Side-chain swaps in a minibinder against an alphaproteobacterial ferredoxin

The target was a ferredoxin from Alphaproteobacteria, or possibly one domain of it.

Target sequence: MRAEEIIATHPDVQGSTARNLIAAIAECLSCAQVCTSCADACLAEDHAERLRQCIRLCLDCADVCVATGLTATRRTGSNEELIAEMLAVCATACRLCGDECARHATMHDHCRICAEACLACAQACQRALGDVGGGPLDAGVDEGPLGDNADAPV

Starting binder sequence: LEEKLKEALRKAGYSEENVKEIMEERKNASPDFFIFEVLILISKFVPKPSEETWERIIELVEKIEKERKQ

Structure prediction before any mutation:
């Protein structure tokens, strides 16, 4: 991947960058393009009003994915707490968009393709969160307990 | 609920072979992304169900997810 090649040459990169983070960067930018295209395709359908929620969530997901991908690809110094938060938010955006697009997957191939991209991106963001030692994933305590109770009153 | 999902898939026109494949492969769906992984899986098979039947399939997949989260 070109992303792995260029990051490997970054002056502040003294070793390898985690492969899961590089994969997540690529999936975010790909998903942003797919979601933007899907929203535009939804707008062109004969009954686009039935796709209003899908259009809205695709546009939101595209924005979150662009911001996440462009922020996470920067290796100068560190911003690991923010990158972890953005990866988590991006996984949520992809899940919400993917759930909505999947509801239209049999009626519109562009919705199926978008749902597939959202799934790949959400999984890549989660793997990046789970794999980055000393970075955002070790700060999972700051994101709350894993899979247990991020939003509990405790 | 599994038997109701199988029945809905048969009503949609999927072959018994497709129904068996869907019911087996859906077990690989992750808990975090269960609904859209399963709907994506089903959407790859032919024929494409009617809108009404598809809404029923969505409803059943949602109920299955709810039971699995308990």
């Amino acid at each position: 991947m070109r992303a792995e090649e260029i990051i490997a040459t970054h002056p502040d990169v003294q070793g390898s960058t985690a492969r899961n983070l590089i994969a997540a960067i690529a999936e975010c930018l790909s998903c942003a393009q797919v979601c933007t295209s899907c929203a535009d395709a939804c707008l062109a359908e004969d009954h686009a009003e039935r796709l209003r929620q899908c259009i809205r969530l695709c546009l939101d997901c595209a924005d979150v994915c662009v911001a996440t991908g462009l922020t996470a690809t920067r290796r100068t110094g560190s911003n690991e707490e923010l990158i972890a938060e953005m990866l988590a938010v991006c996984a949520t955006a992809c899940r919400l968009c993917g759930d909505e697009c999947a509801r239209h997957a049999t009626m519109h191939d562009h919705c199926r393709i978008c749902a597939e991209a959202c799934l790949a991106c959400a999984q890549a963001c989660q793997r990046a969160l789970g794999d980055v030692g000393g970075g955002p994933l070790d700060a999972g305590v700051d994101e709350g307990p894993l899979g247990d109770n991020a939003d509990a009153p405790v | 609920l599994e038997e109701k999902l199988k029945e809905a898939l048969r009503k949609a026109g999927y072959s018994e072979e497709n129904v068996k494949e869907i019911m087996e492969e859906r077990k690989n769906a992750s808990p975090d992304f269960f609904i859209f992984e399963v709907l994506i899986l089903i959407s790859k098979f032919v024929p494409k169900p009617s809108e009404e039947t598809w809404e029923r399939i969505i409803e059943l997949v949602e109920k299955i997810e709810k039971e699995r989260k308990q």

All structures and binding outcomes described here were computed, and none was measured.

(1) Under the binder swaps I35R and V46Q, predicted binding was better than for the starting design. Ile35, in helix 3, had only grazed target Asp99, whereas Arg35 lay against it and formed a salt bridge, despite the like charge of target Arg103 nearby. Loop position 46 made no lasting target contact with either side chain. The charge pair was the likelier source of the gain, although neither swap was tested alone. This candidate became the working design.

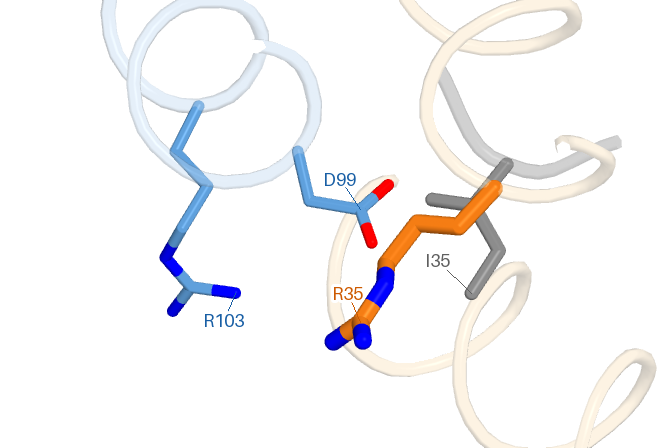
I35R beside target Asp99 and Arg103, with the old side chain in gray, the new one in orange and target residues in blue. Throughout, dashed lines are the polar contacts of just the one model drawn; the text counts only contacts that most of the models share.

(2) With F33Y, I40E and I58L, the complex was predicted to be less stable than that of the working design. Loop residue Phe33 had covered target Arg95, Leu119, Ala122, Gln123 and Gln126. Ile40 in helix 3 had met target Ala115, Glu116 and Leu119, and Ile58 in helix 4 had met target Arg103. The candidate could not be placed reliably, so its contacts were unknown. A carboxylate at 40 may have suited neither the nonpolar surface nor Glu116.

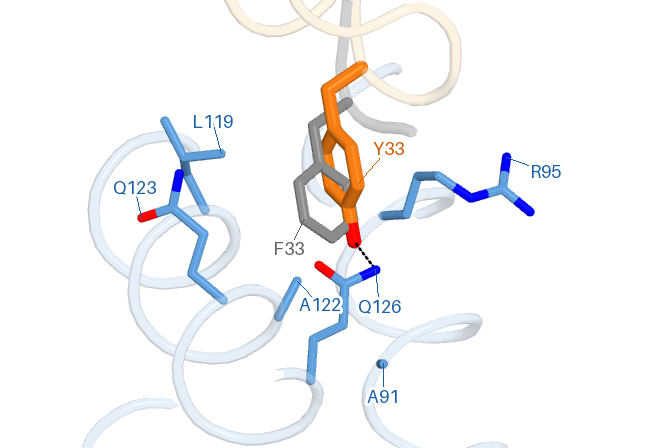
F33Y with target Ala91, Arg95, Leu119, Ala122, Gln123 and Gln126.

(3) After F33Y, E37Q and L39V, the predicted affinity was lower. Tyr33 kept the phenylalanine's contacts and added a hydrogen bond to the backbone of target Ala122. In helix 3, Gln37 only brushed target Leu119 and Gln123, where Glu37 had rested against Leu119, and Val39 still met target Ala102. Binder Asp32 lost its hydrogen bond to target Gln126, and binder Phe36 its contact with target Asp99. These losses may have outweighed the new bond.

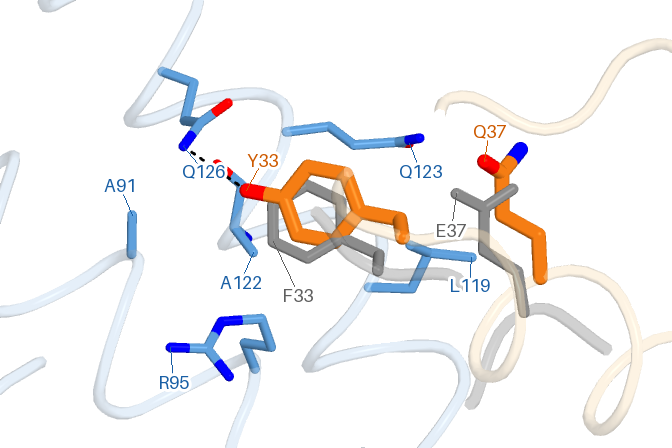
F33Y and E37Q with target Ala91, Arg95, Leu119, Ala122, Gln123 and Gln126.

(4) Relative to the working design, L39F and K48E weakened the modelled association. Leu39 had lain against target Ala102, while loop residue Lys48 had touched target Thr106 and formed a salt bridge with target Asp109. No dependable binding geometry emerged. Reversing the charge at 48 would turn that attraction into repulsion, although the larger side chain at 39 could also have contributed.

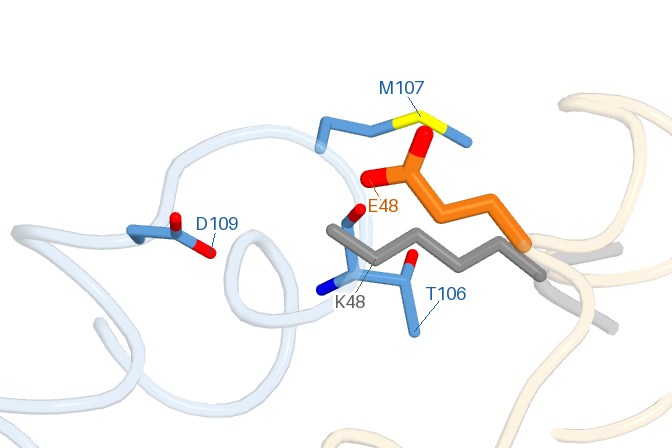
K48E with target Thr106, Met107 and Asp109.

(5) The candidate carrying F33L, S43D and E55P was predicted to bind far worse. Its placement was too uncertain to assign contacts. The swaps removed the broad aromatic face of Phe33, introduced a charge where Ser43 of helix 3 had met target Ala105, and put proline into helix 4, where Glu55 had grazed target Arg103. Proline lacks the amide hydrogen that helices rely on, but any of the three could have been responsible.

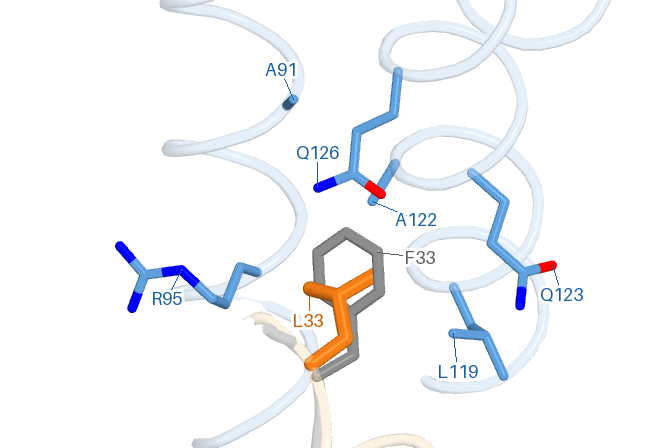
F33L with target Ala91, Arg95, Leu119, Ala122, Gln123 and Gln126.

(6) For F36Y alone, predicted binding went down. Phe36, in helix 3, had lain against target Arg95, Gly98, Asp99 and Leu119. Tyr36 kept these contacts, reached target Ala115 and Cys118, and hydrogen-bonded to the backbone of Ala115 and Leu119. Binder Ser43 gained contact with target Arg112, but binder Asp32 lost its bond to target Gln126. The added contacts did not explain the decline; possibly the site had too little room for the longer side chain.

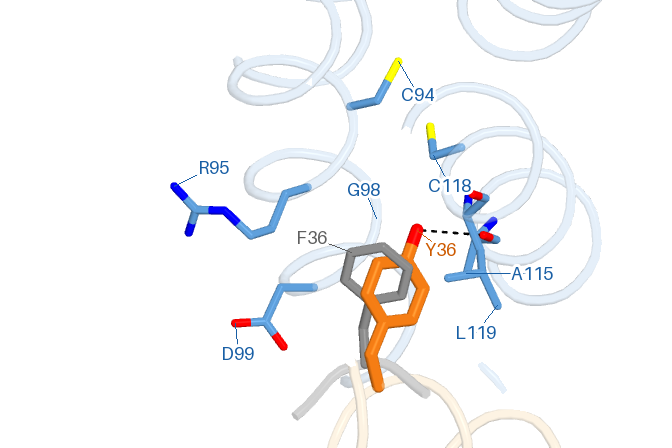
F36Y with target Cys94, Arg95, Gly98, Asp99, Ala115, Cys118 and Leu119.

(7) Under L39F, S50A and E51D, binding was predicted to be worse. Phe39 met only target Ala102, as leucine had, and loop residue Ala50 lost serine's light touch on target Met107. In helix 4, Glu51 had formed a salt bridge with target Arg50, whereas Asp51 merely skimmed Met107, perhaps being too short to reach the arginine. Binder Ser43 again gained target Arg112, and the bond from binder Asp32 to target Gln126 disappeared.

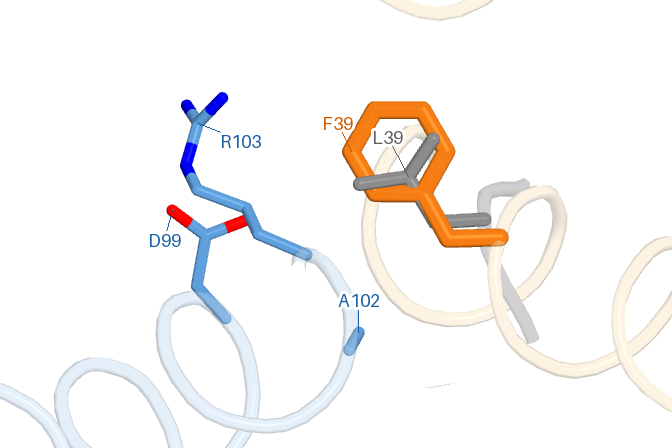
L39F with target Asp99, Ala102 and Arg103.

(8) Once the binder acquired I40F and E62R, the modelled complex was less stable. No trustworthy arrangement of the chains was obtained. Glu62, in helix 4, had formed a salt bridge with target Arg103, which an arginine would be expected to repel. A phenyl ring may also have been too bulky for the space that Ile40 filled against target Ala115, Glu116 and Leu119.

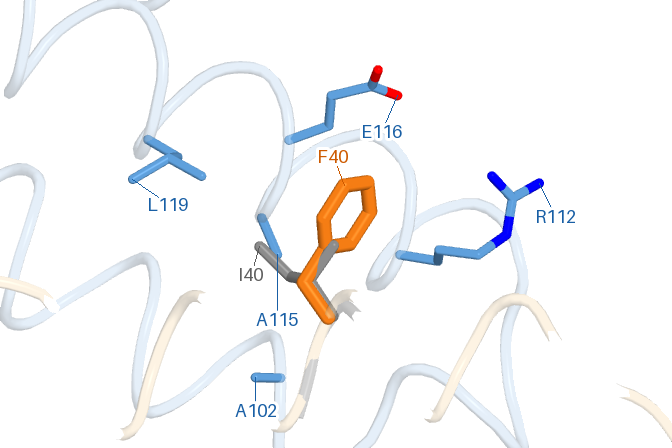
I40F with target Ala102, Arg112, Ala115, Glu116 and Leu119.

(9) After the single swap I58V, the computed affinity was lower. Val58 still touched target Arg103. Binder Phe36 gained contact with target Cys118, while binder Asp32 lost its bond to target Gln126. With one carbon fewer than isoleucine, valine may have supported the aliphatic stretch of Arg103 less well, though the contacts at 58 showed no difference.

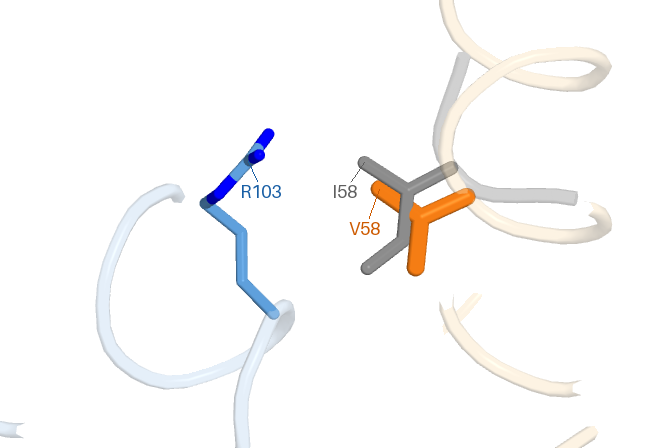
I58V with target Arg103.

(10) Compared with the working design, F36Y, E51D and E62K weakened the predicted association, and the binder's position was left unresolved. F36Y had already been unfavorable alone. The other swaps altered the binder's salt-bridge partners for target Arg50 and Arg103, shortening one and reversing the charge of the other, so all three were plausible contributors.

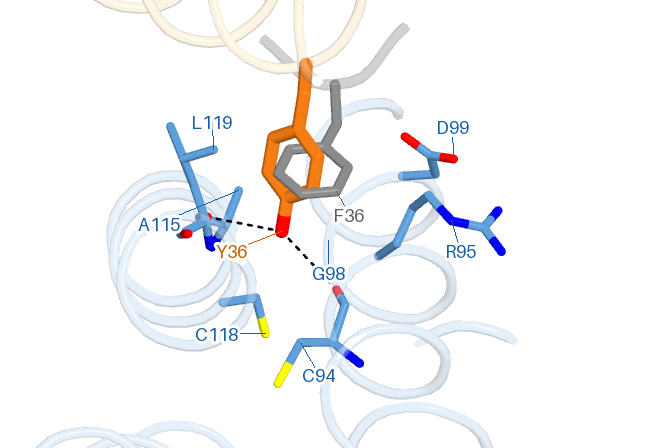
F36Y with target Cys94, Arg95, Gly98, Asp99, Ala115, Cys118 and Leu119.

(11) The candidate carrying D32Q, F36N and S43A was predicted to bind far better. Loop residue Gln32 kept the hydrogen bond to target Gln126. Asn36 gave up the ring's contacts with target Arg95 and Leu119, sat against target Gly98 and Ala115, and hydrogen-bonded to the Ala115 backbone, while its own backbone bonded to target Asp99. Ala43 touched target Thr106 as well as Ala105. Binder Trp54 gained a hydrogen bond to Thr106, and binder Ile40 lost contact with Ala115. A smaller residue at 36 may have let helix 3 seat better, but no swap was isolated. All three entered the working design.

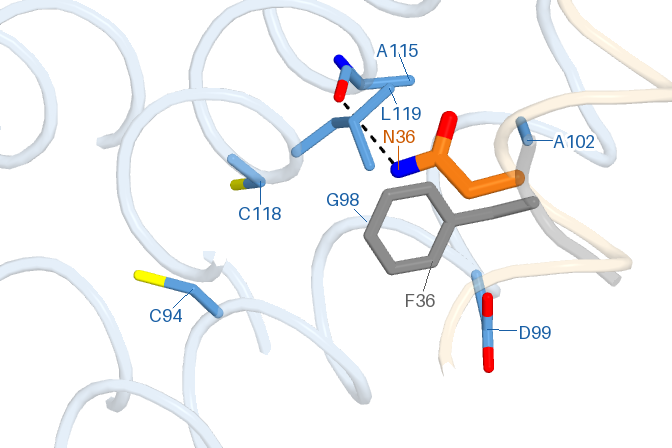
F36N with target Cys94, Gly98, Asp99, Ala102, Ala115, Cys118 and Leu119.

(12) For E55I, predicted binding stayed about the same. Glu55 had by now formed a salt bridge with target Arg103, whereas Ile55 made no persistent target contact. Binder Trp54 gained target Met107, and binder Ala43 lost target Thr106. The bridge appeared dispensable, perhaps because binder Glu62 also paired with Arg103. The swap was not kept.

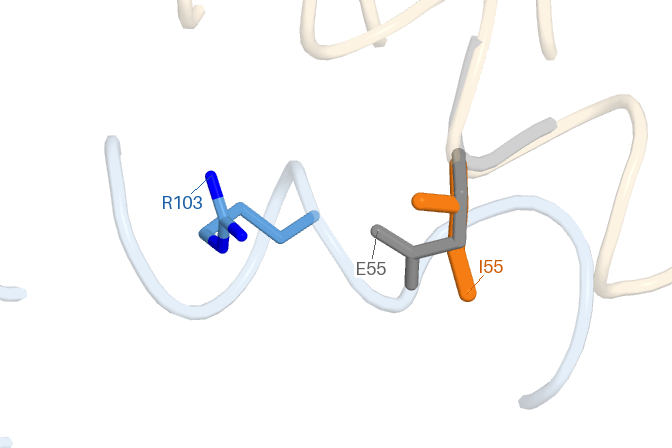
E55I with target Arg103.

(13) Under R35E and K69E, predicted binding was far worse. Glu35 lay against target Asp99, as arginine had, but now brought two carboxylates together, although it also formed a salt bridge with target Arg103. Binder Glu55 lost its bridge to Arg103, and binder Gln32 its bond to target Gln126. Position 69, near the end of helix 4, had no stable target contact before or after, making repulsion from Asp99 the likelier cause.

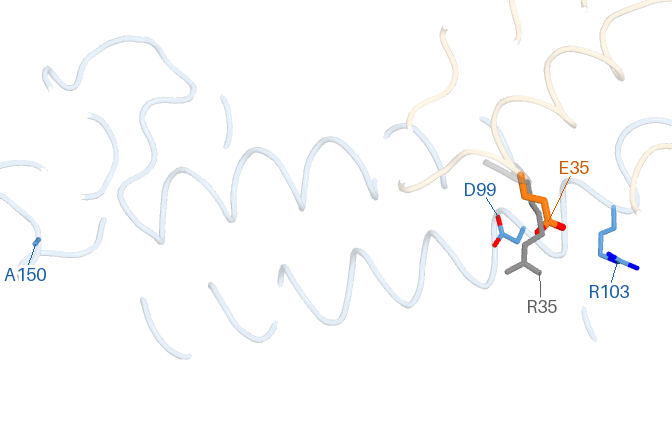
R35E with target Asp99, Arg103 and Ala150.

(14) With N36M, the complex was predicted to be more stable. Met36 lost asparagine's contact and hydrogen bond with target Ala115, but lay against target Arg95, Gly98, Asp99 and Leu119 and kept the backbone bond to Asp99. Binder Ile40 gained target Ala115 and Leu119, while binder Ala43 lost target Thr106. The flexible, unbranched methionine seemed to cover the surface that phenylalanine had covered, without a rigid ring's bulk. This candidate became the working design.

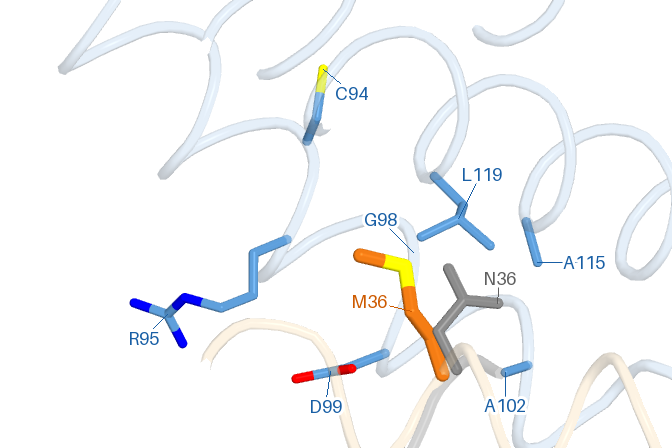
N36M with target Cys94, Arg95, Gly98, Asp99, Ala102, Ala115 and Leu119.

(15) After R35F, P49V and E51Q, the predicted affinity was far lower, and no credible docking geometry was found. Arg35 had lain against target Asp99, and loop residue Pro49 against target Thr106. Glu51 had touched target Met107 and formed a salt bridge with target Arg50. Removing two complementary charges and a proline that probably stiffened the loop could each have been costly.

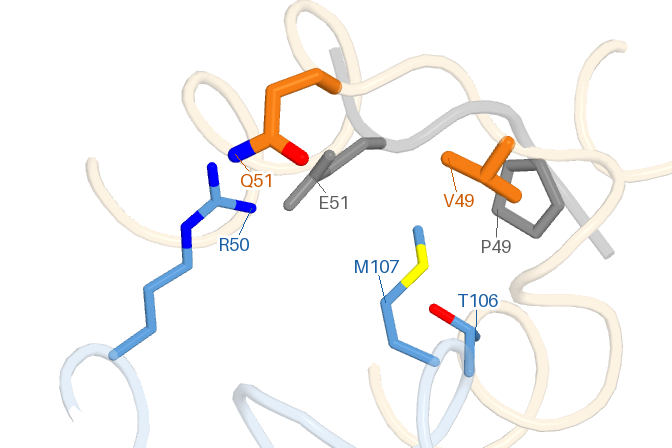
E51Q and P49V, laid onto the earlier design's pose, with target Arg50, Thr106 and Met107.

(16) Relative to the working design, A43V, E55Q and E62A greatly weakened the modelled association. Val43 kept target Ala105 and added target Arg112, while Gln55 only grazed target Arg103, as glutamate had. Ala62 lost the salt bridge to Arg103, and binder Glu51 lost its bridge to target Arg50. Removing both acids near Arg103 was a plausible cause, although branched valine may also have crowded position 43.

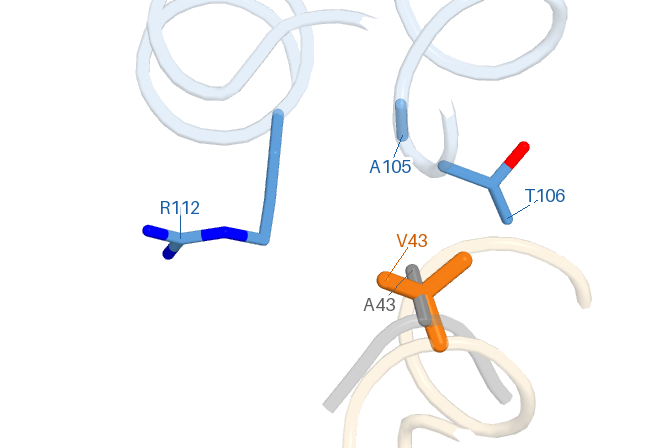
A43V with target Ala105, Thr106 and Arg112.

(17) The candidate carrying A43S, I64L and K66E was predicted to bind about as well as the working design. Ser43 touched target Thr106 in addition to Ala105, and binder Lys44 gained a salt bridge with target Glu116. Positions 64 and 66, in helix 4, made no sustained target contact before or after. Either small residue thus seemed acceptable at 43. None of the swaps was kept.

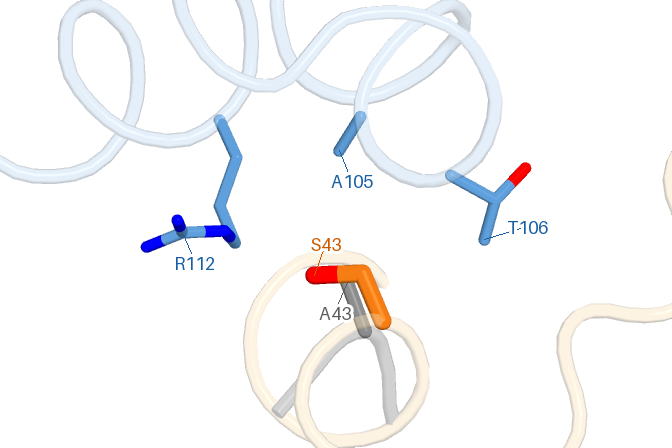
A43S with target Ala105, Thr106 and Arg112.

(18) For P47S with I58V, predicted binding fell sharply. Loop residue Pro47 had made no lasting target contact, and Ser47 only brushed target Thr106. Val58 still met target Arg103. Binder Arg35 regained a salt bridge with target Asp99, but the hydrogen bonds from the binder's Met36 backbone to Asp99 and from binder Trp54 to Thr106 were lost. I58V had been unfavorable alone in an earlier design, and a looser loop may have added to the cost.

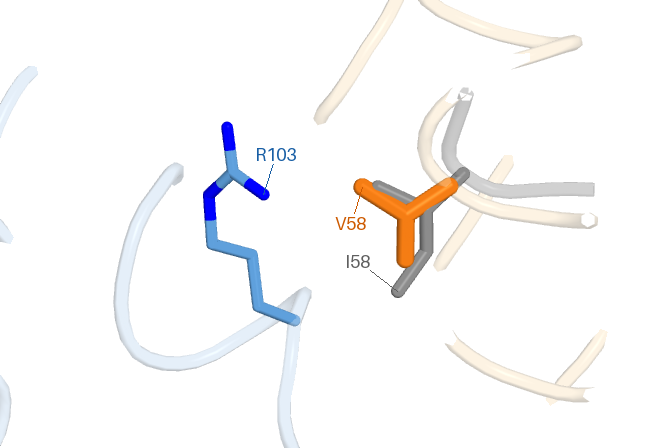
I58V with target Arg103.

(19) Under K66E alone, predicted binding was essentially unaffected. Neither lysine nor glutamate at this helix 4 position engaged the target consistently, which probably explained why the charge reversal was tolerated. The swap was not kept.

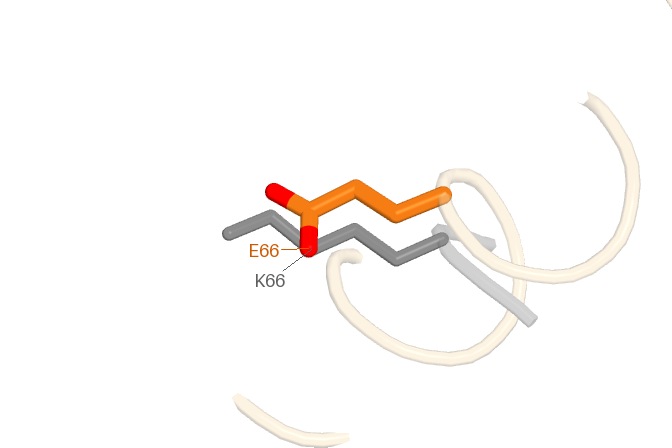
K66E, with no target residue close enough to be drawn.

The best design overall was candidate 14, which carried D32Q, I35R, F36M, S43A and V46Q relative to the start. Its interface was modelled with confidence, and it was predicted to bind far better than the starting design.

Final binder sequence: LEEKLKEALRKAGYSEENVKEIMEERKNASPQFFRMEVLILIAKFQPKPSEETWERIIELVEKIEKERKQ

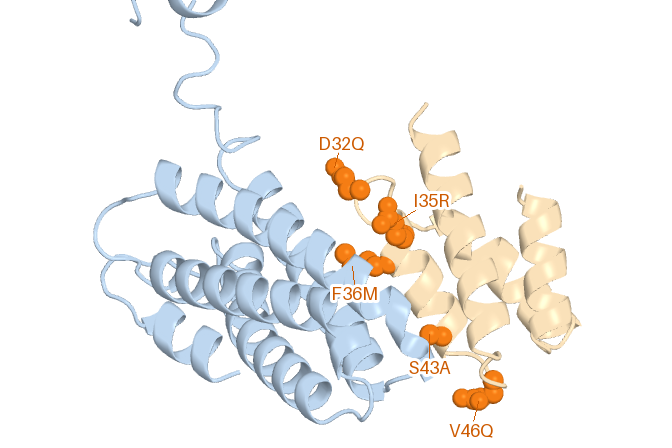
The final complex, with the target in pale blue, the binder in pale orange and side chains that differ from the start as orange spheres.

The predictions favored a binder that laid nonpolar side chains along the target's helices. Binder Phe33 covered the patch around target Leu119, Ala122 and Gln123, and binder Leu39 and Ile40 met target Ala102 and Ala115, respectively. Binder Ile58 lay against target Arg103, while binder Trp54 hydrogen-bonded to that residue's backbone and to target Thr106. Single swaps gave the clearest evidence: methionine was preferred to asparagine and phenylalanine to tyrosine at 36, over target Gly98, and isoleucine to valine at 58. Position 43 appeared to suit a small, uncharged residue.

Around these contacts, the predictions favored complementary charges, with binder Arg35 and Lys48 facing target Asp99 and Asp109, and binder Glu51 and Glu62 facing target Arg50 and Arg103. Positions 55 and 66 tolerated the single swaps tried. Candidates fared worse when they reversed or removed those complementary charges, put acids at 40 or 43, put aromatic rings at 39 or 40, replaced the loop prolines or introduced proline into helix 4, although each of these changes was tested only in combination. Additional contacts or hydrogen bonds did not by themselves ensure better predicted binding.